Substitutions in a minibinder modelled against an archaeal elongation factor 1-beta

The binder covers a patch of elongation factor 1-beta, from a Candidatus Woesearchaeota archaeon, where several strands lie close to both ends of the chain. Hydrophobic side chains and a glycine form the middle of this surface, with aspartates along its rim.

Target sequence: MAGIIITFKVVLESPEVDFEAVKDKVISAIEGYDCDIGNATIEEVAYGIKAIKIIFLMDEKKGGTENLEEKLKEIEGVSSVEVLDVRRAVG

The starting design is a helical minibinder of 83 residues: SHELMQVAKKMSFEEARRVVLRIYAEAVPYADEATRIFYDAYAEKAIKAKSKEEALEIFRRLLERLPGFYEHARKYLYENYIN

Nothing here was measured, and all structures and outcomes come from prediction. Each step makes substitutions in the template, the best design so far, and is compared with it. Only an improvement replaces the template.

In the first step, p.Asp32Met + p.Ile37Leu is predicted to be harmless, with no clear benefit. Binder residue 32, in a loop, keeps its contact and hydrogen bond with target Val90; that bond joins the two backbones and needs no particular side chain. In helix 3, the new leucine reaches beyond target Gly38 to Asn39 and Ile55, while binder Thr35 loses target Ala89. The template is unchanged.

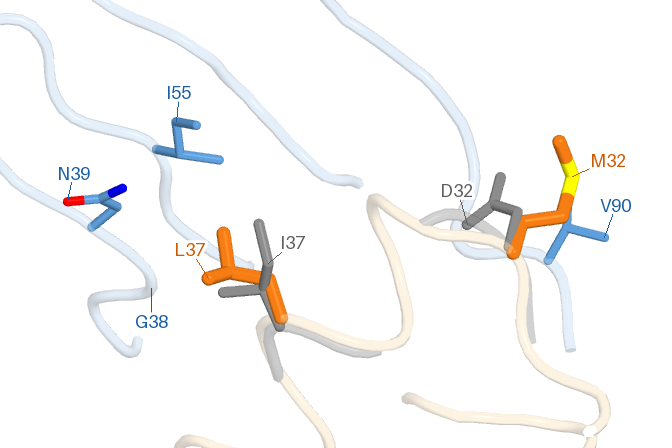
p.Asp32Met + p.Ile37Leu, with old side chains in gray, new ones in orange, and target Gly38, Asn39, Ile55 and Val90 in blue. The close-ups each come from a single predicted structure, whose polar contacts are dashed; the text follows the consensus of the predictions, so the two can differ.

The calculation strongly disfavors p.Ile37His + p.Tyr39Asn. No reliable placement of the binder emerges. In the template, binder Ile37 rests on target Gly38, and binder Tyr39 lies against the terminal Gly91 and hydrogen-bonds to its backbone. A short asparagine may be unable to do the same, though the histidine could also be responsible.

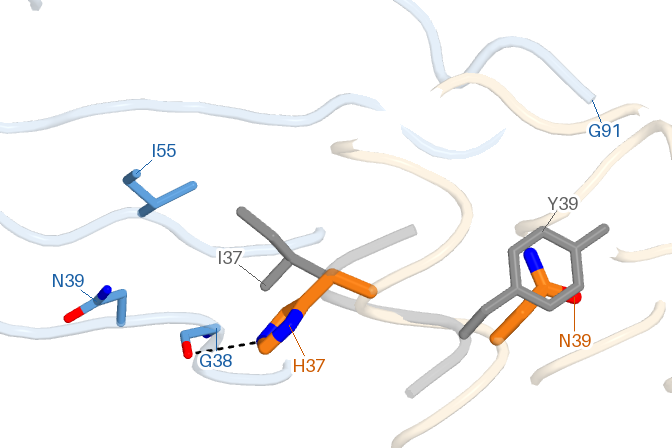
p.Ile37His + p.Tyr39Asn beside target Gly38, Asn39, Ile55 and Gly91.

On its own, p.Ile37Glu is predicted to be harmful. The glutamate gives up the contact with target Gly38 and only grazes Asn39 and Ile55. Lost packing and a negative charge near an already acidic surface are both plausible causes.

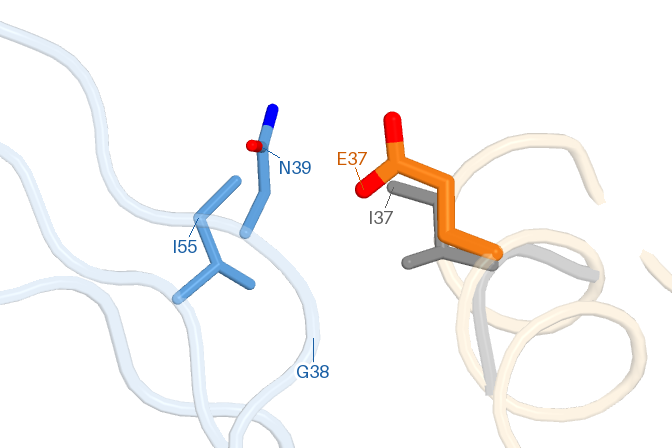
p.Ile37Glu near target Gly38, Asn39 and Ile55.

The next substitution, p.Tyr30Ile, is disfavored by the calculation. Either side chain at this helix 2 position only skirts target Val90 and Gly91, and binder Ile37 even gains a contact with target Ile55. The contacts do not explain the result.

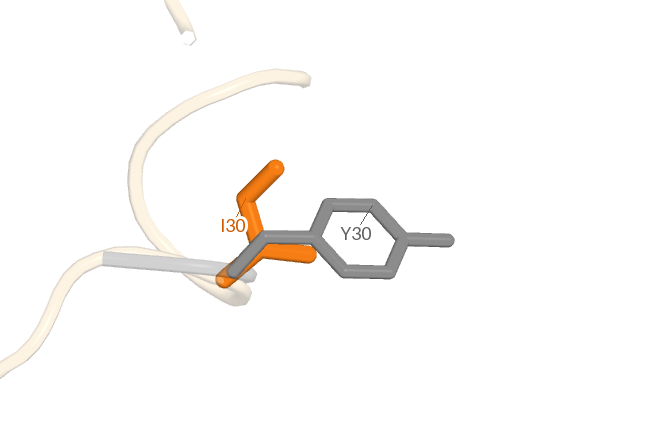
p.Tyr30Ile, with no target residue close enough to be drawn.

The combination p.Ala31Leu + p.Tyr42Phe + p.Arg65Glu is predicted to be severely damaging, and the model cannot settle on a complex. In the template, binder Ala31 touches target Gly91, and binder Tyr42 hydrogen-bonds to target Asp36 through a hydroxyl that phenylalanine lacks. Binder Arg65, in helix 4, forms salt bridges with target Asp34 and Asp36. Reversing its charge probably brings repulsion, although its share is not isolated.

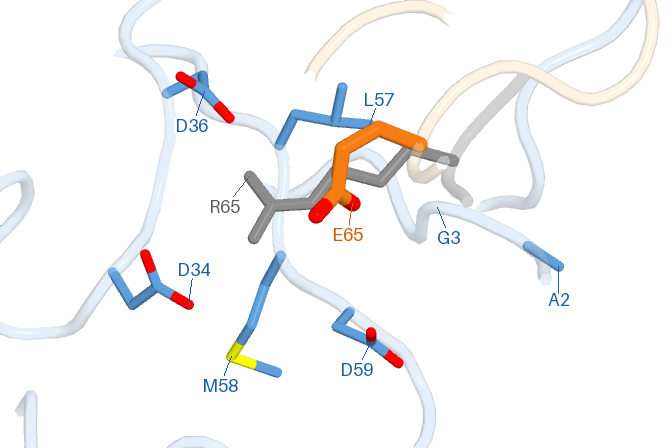
p.Arg65Glu among target residues including Gly3, Asp34, Asp36, Leu57 and Asp59.

A large penalty is also computed for p.Phe38Tyr + p.Arg65Thr. The binder's position again becomes uncertain. Binder Phe38 normally sits on target Ile5, Gly38, Ile55, Phe56 and Leu57, a largely nonpolar site where an added hydroxyl may fit poorly. Threonine at binder position 65 is short and uncharged, so it cannot replace the salt bridges. Either change could be the cause.

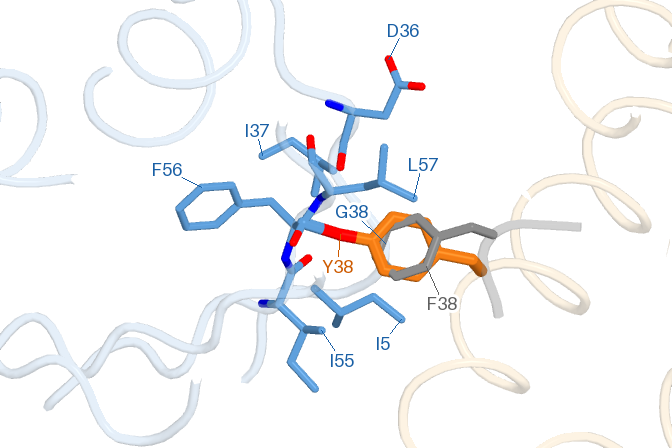
p.Phe38Tyr over target residues including Ile5, Gly38, Ile55, Phe56 and Leu57.

The single substitution p.Val28Arg is predicted to be helpful and enters the template. Neither valine nor arginine at this helix 2 position keeps in contact with the target, so the interface offers no direct explanation. Arginine's greater preference for helices, or its charge near an acidic target, might contribute.

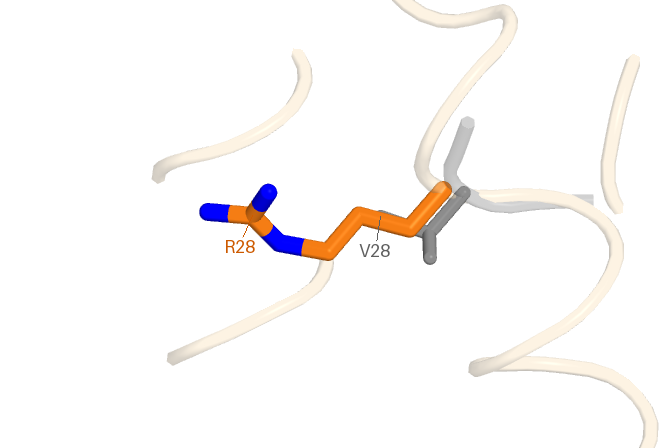
p.Val28Arg, with no target residue near enough to appear.

Next, p.Asp32Leu + p.Tyr39Ala + p.Arg61Lys is heavily disfavored by the calculation. Binder Leu32 still touches target Val90 but loses the backbone hydrogen bond, and Ala39 no longer reaches target Gly91. Binder Ala31 and Thr35 also let go of this tail. In helix 4, Lys61 keeps the salt bridge with target Asp36 but drops Asp34, perhaps because lysine's charged group is less broad than arginine's. A new bridge from binder Arg65 to target Asp59 does not appear to compensate.

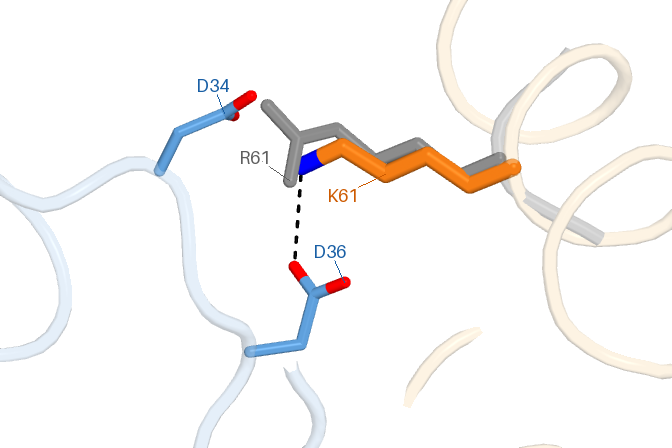
p.Arg61Lys facing target Asp34 and Asp36.

The pair p.Ile37Arg + p.Ala41Val is predicted to be advantageous, and both are carried forward. Binder Arg37 rests on target Gly38 as the isoleucine did, while Val41 only brushes target Ile37 and Gly38. Elsewhere, binder Arg65 settles against target Gly3 and Asp59, forming a salt bridge with the latter, although binder Phe38 and Arg61 lose some packing. A benefit from positive charge would fit the earlier result with glutamate at position 37, but the valine may matter too.

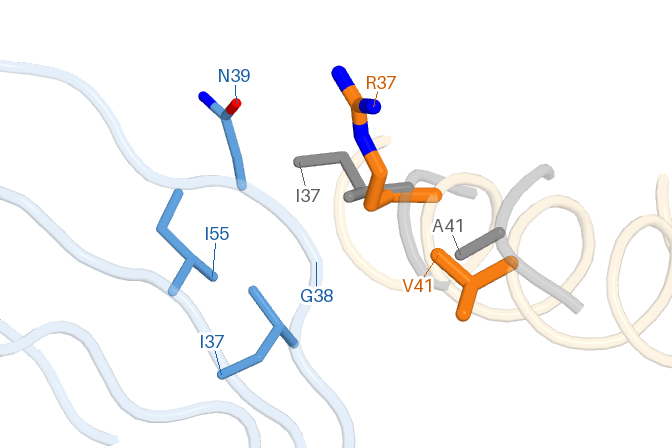
p.Ile37Arg + p.Ala41Val next to target Ile37, Gly38, Asn39 and Ile55.

With p.Phe38Ile + p.Val41Ala + p.Leu66Phe, the predicted effect is very harmful. No dependable binding arrangement is found. Binder Val41 and the loop residue Leu66 make only glancing contacts in the template, whereas Phe38 covers the hydrophobic center. Loss of that ring is the likeliest cause, but this step cannot establish it.

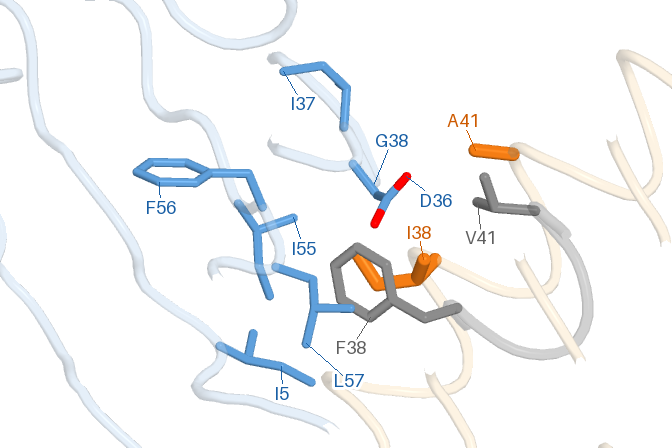
p.Phe38Ile + p.Val41Ala near target residues including Ile5, Ile37, Gly38, Ile55 and Leu57.

The calculation markedly disfavors p.Leu63Met + p.Arg65Tyr + p.Gly68Thr. Binder Tyr65 preserves the packing on target Gly3, Leu57 and Asp59 and the backbone bond to Gly3, but loses every salt bridge and the hydrogen bond to the Asp34 backbone. Binder Thr68, in helix 5, adds contact with target Gly91, and residue 63 stays off the interface. This suggests that bulk cannot stand in for charge at position 65.

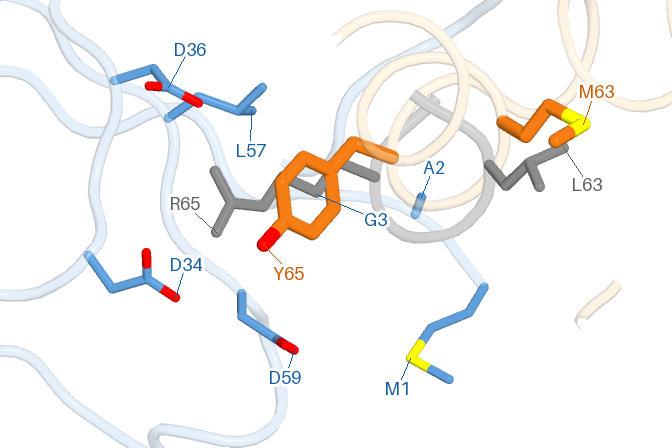
p.Arg65Tyr + p.Leu63Met with target residues including Gly3, Asp34, Asp36, Leu57 and Asp59.

The set p.Tyr24Arg + p.Glu57Asp + p.Leu62Met is favored by the calculation and joins the template. Binder residues 24 and 62 have no lasting target contact before or after. Shortening binder Glu57, in helix 4, withdraws a negative charge from beside target Asp34, although binder Arg65 loses its bridge to Asp59. Reduced repulsion is a reasonable explanation, but credit cannot be assigned to one substitution.

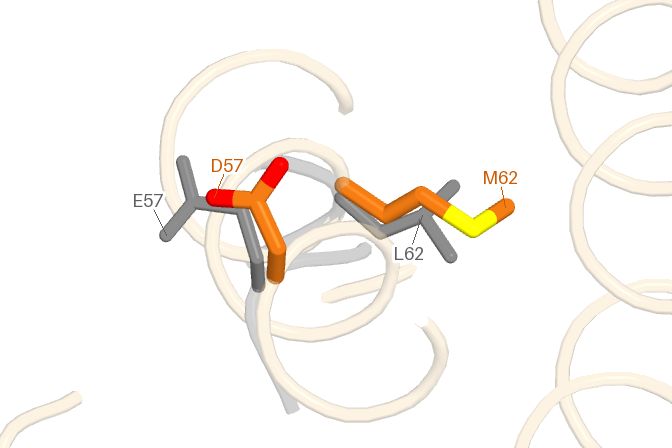
p.Glu57Asp + p.Leu62Met, with no target residue within drawing distance.

In the following step, p.Asp32Asn + p.Tyr39Lys + p.Arg65Glu is predicted to be highly damaging. The model gives no trustworthy complex. The template's binder Asp32 and Tyr39 hold target Val90 and Gly91, and Arg65 pairs with target Asp34 and Asp36. Removing the ring from the tail while placing an acid among acids probably disturbs both regions.

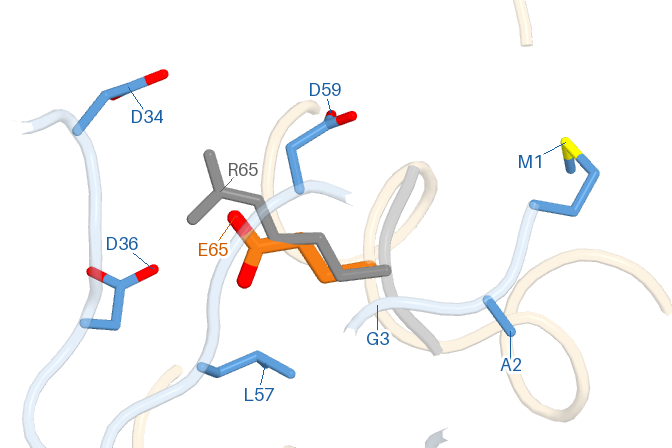
p.Arg65Glu, with the variant laid onto the template's pose, near target residues including Asp34, Asp36, Leu57 and Asp59.

The pair p.Phe38Ile + p.Tyr42Arg is predicted to do substantial harm. Binder Ile38 keeps target Gly38, Phe56 and Leu57 but falls short of Ile5 and Ile55. Binder Arg42 trades the tyrosine's hydrogen bond with target Asp36 for a salt bridge and loses Leu57. Binder Arg37 also releases target Gly38. The added charge pair and some new packing by binder Ala34 and Val41 seem a poor exchange for the aromatic rings.

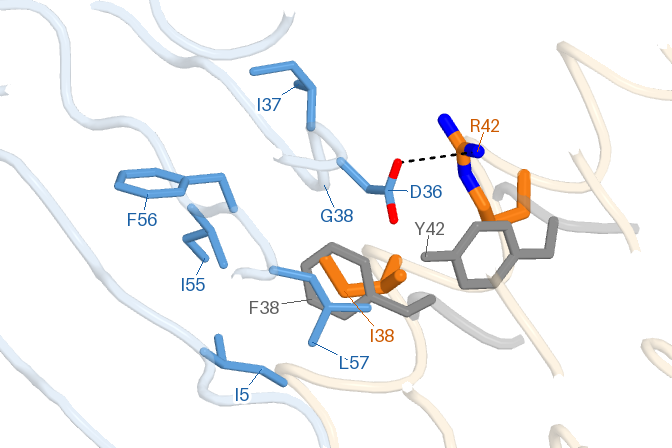
p.Phe38Ile + p.Tyr42Arg against target residues including Ile5, Asp36, Ile55, Phe56 and Leu57.

The substitution p.Tyr70Glu is predicted to be tolerated, with essentially no change, and is not carried forward. Binder Tyr70, in helix 5, lies against target Met1, whereas the glutamate finds no stable partner. This peripheral contact therefore appears dispensable.

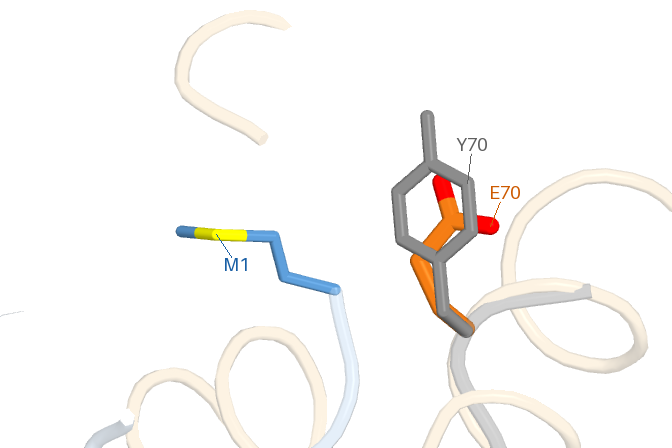
p.Tyr70Glu beside target Met1.

Made alone, p.Phe38Leu is strongly disfavored by the calculation. The leucine retains only target Leu57, leaving Ile5, Gly38, Ile55 and Phe56. Binder Arg37 loses its packing and hydrogen bond at target Gly38, and binder Pro67 loses target Gly91. Because leucine is also hydrophobic, the site seems to need the size and flat shape of the ring.

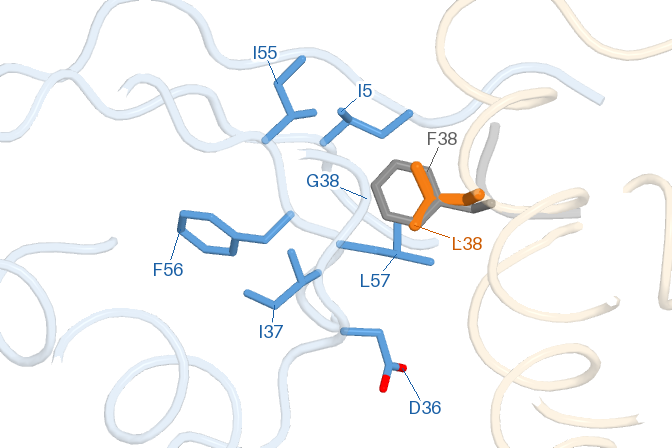
p.Phe38Leu above target residues including Ile5, Gly38, Ile55, Phe56 and Leu57.

Together, p.Arg37Lys + p.Arg61Gly + p.Pro67Tyr are predicted to be very damaging. Binder Lys37 keeps the charge but loses the hold on target Gly38, and Gly61 abandons the salt bridges with target Asp34 and Asp36. Binder Lys45 and Arg60 take up those aspartates, apparently without making good the loss. In helix 5, Tyr67 exchanges the proline's contacts with target Ala2 and Gly91 for packing and a backbone bond with Met1. The separate effects are unresolved.

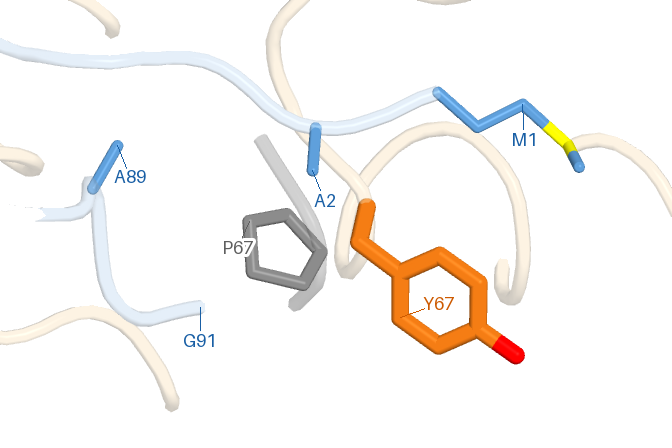
p.Pro67Tyr near target Met1, Ala2, Ala89 and Gly91.

The calculation also weighs heavily against p.Val41Arg + p.Leu66Ser + p.Gly68His. Binder Ser66 gains a hydrogen bond to the backbone of target Gly91, and His68 adds packing there, while Arg41 stays as marginal as the valine. Binder Ala31, however, loses target Gly91, and binder Arg37 loses target Gly38. The new side chains may displace established contacts, and serine may support the binder's fold less well than leucine.

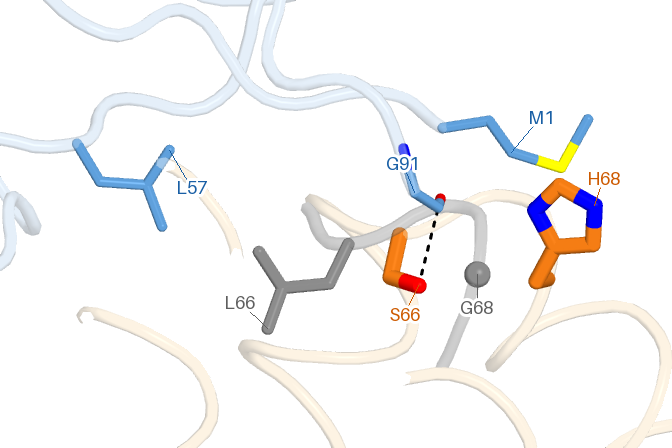
p.Leu66Ser + p.Gly68His with target Met1, Leu57 and Gly91.

The best design overall carries p.Tyr24Arg + p.Val28Arg + p.Ile37Arg + p.Ala41Val + p.Glu57Asp + p.Leu62Met. It is strongly favored over the starting design by the calculation, and its interface is predicted with confidence.

Final sequence: SHELMQVAKKMSFEEARRVVLRIRAEARPYADEATRRFYDVYAEKAIKAKSKEEALDIFRRMLERLPGFYEHARKYLYENYIN

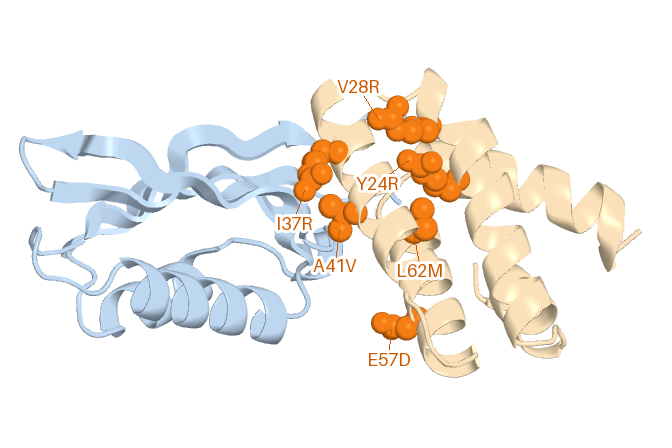
The whole final complex, with the target in pale blue, the binder in pale orange and side chains that differ from the start as orange spheres.

For this target, the predictions favor phenylalanine at binder position 38, spread over target Ile5, Gly38, Ile55, Phe56 and Leu57. They also favor keeping arginines at binder positions 61 and 65 opposite target Asp34 and Asp36, with Tyr42 linking target Asp36 and Leu57. The target's tail, Ala89 to Gly91, is held through packing and bonds to its backbone by binder Ala31, Asp32, Thr35, Tyr39, Pro67 and Gly68. Apart from Phe38, the evidence for these positions comes from combined substitutions. The favored design also has arginine at position 37 on target Gly38, and arginines at 24 and 28 outside the interface, while position 70 need not be aromatic.

The predictions argue against a smaller aliphatic residue at binder position 38, glutamate at 37, isoleucine at 30, and combinations that remove Tyr39 or either arginine facing the aspartates. Extra contacts at the target's chain ends bring no computed gain when established ones are lost in exchange.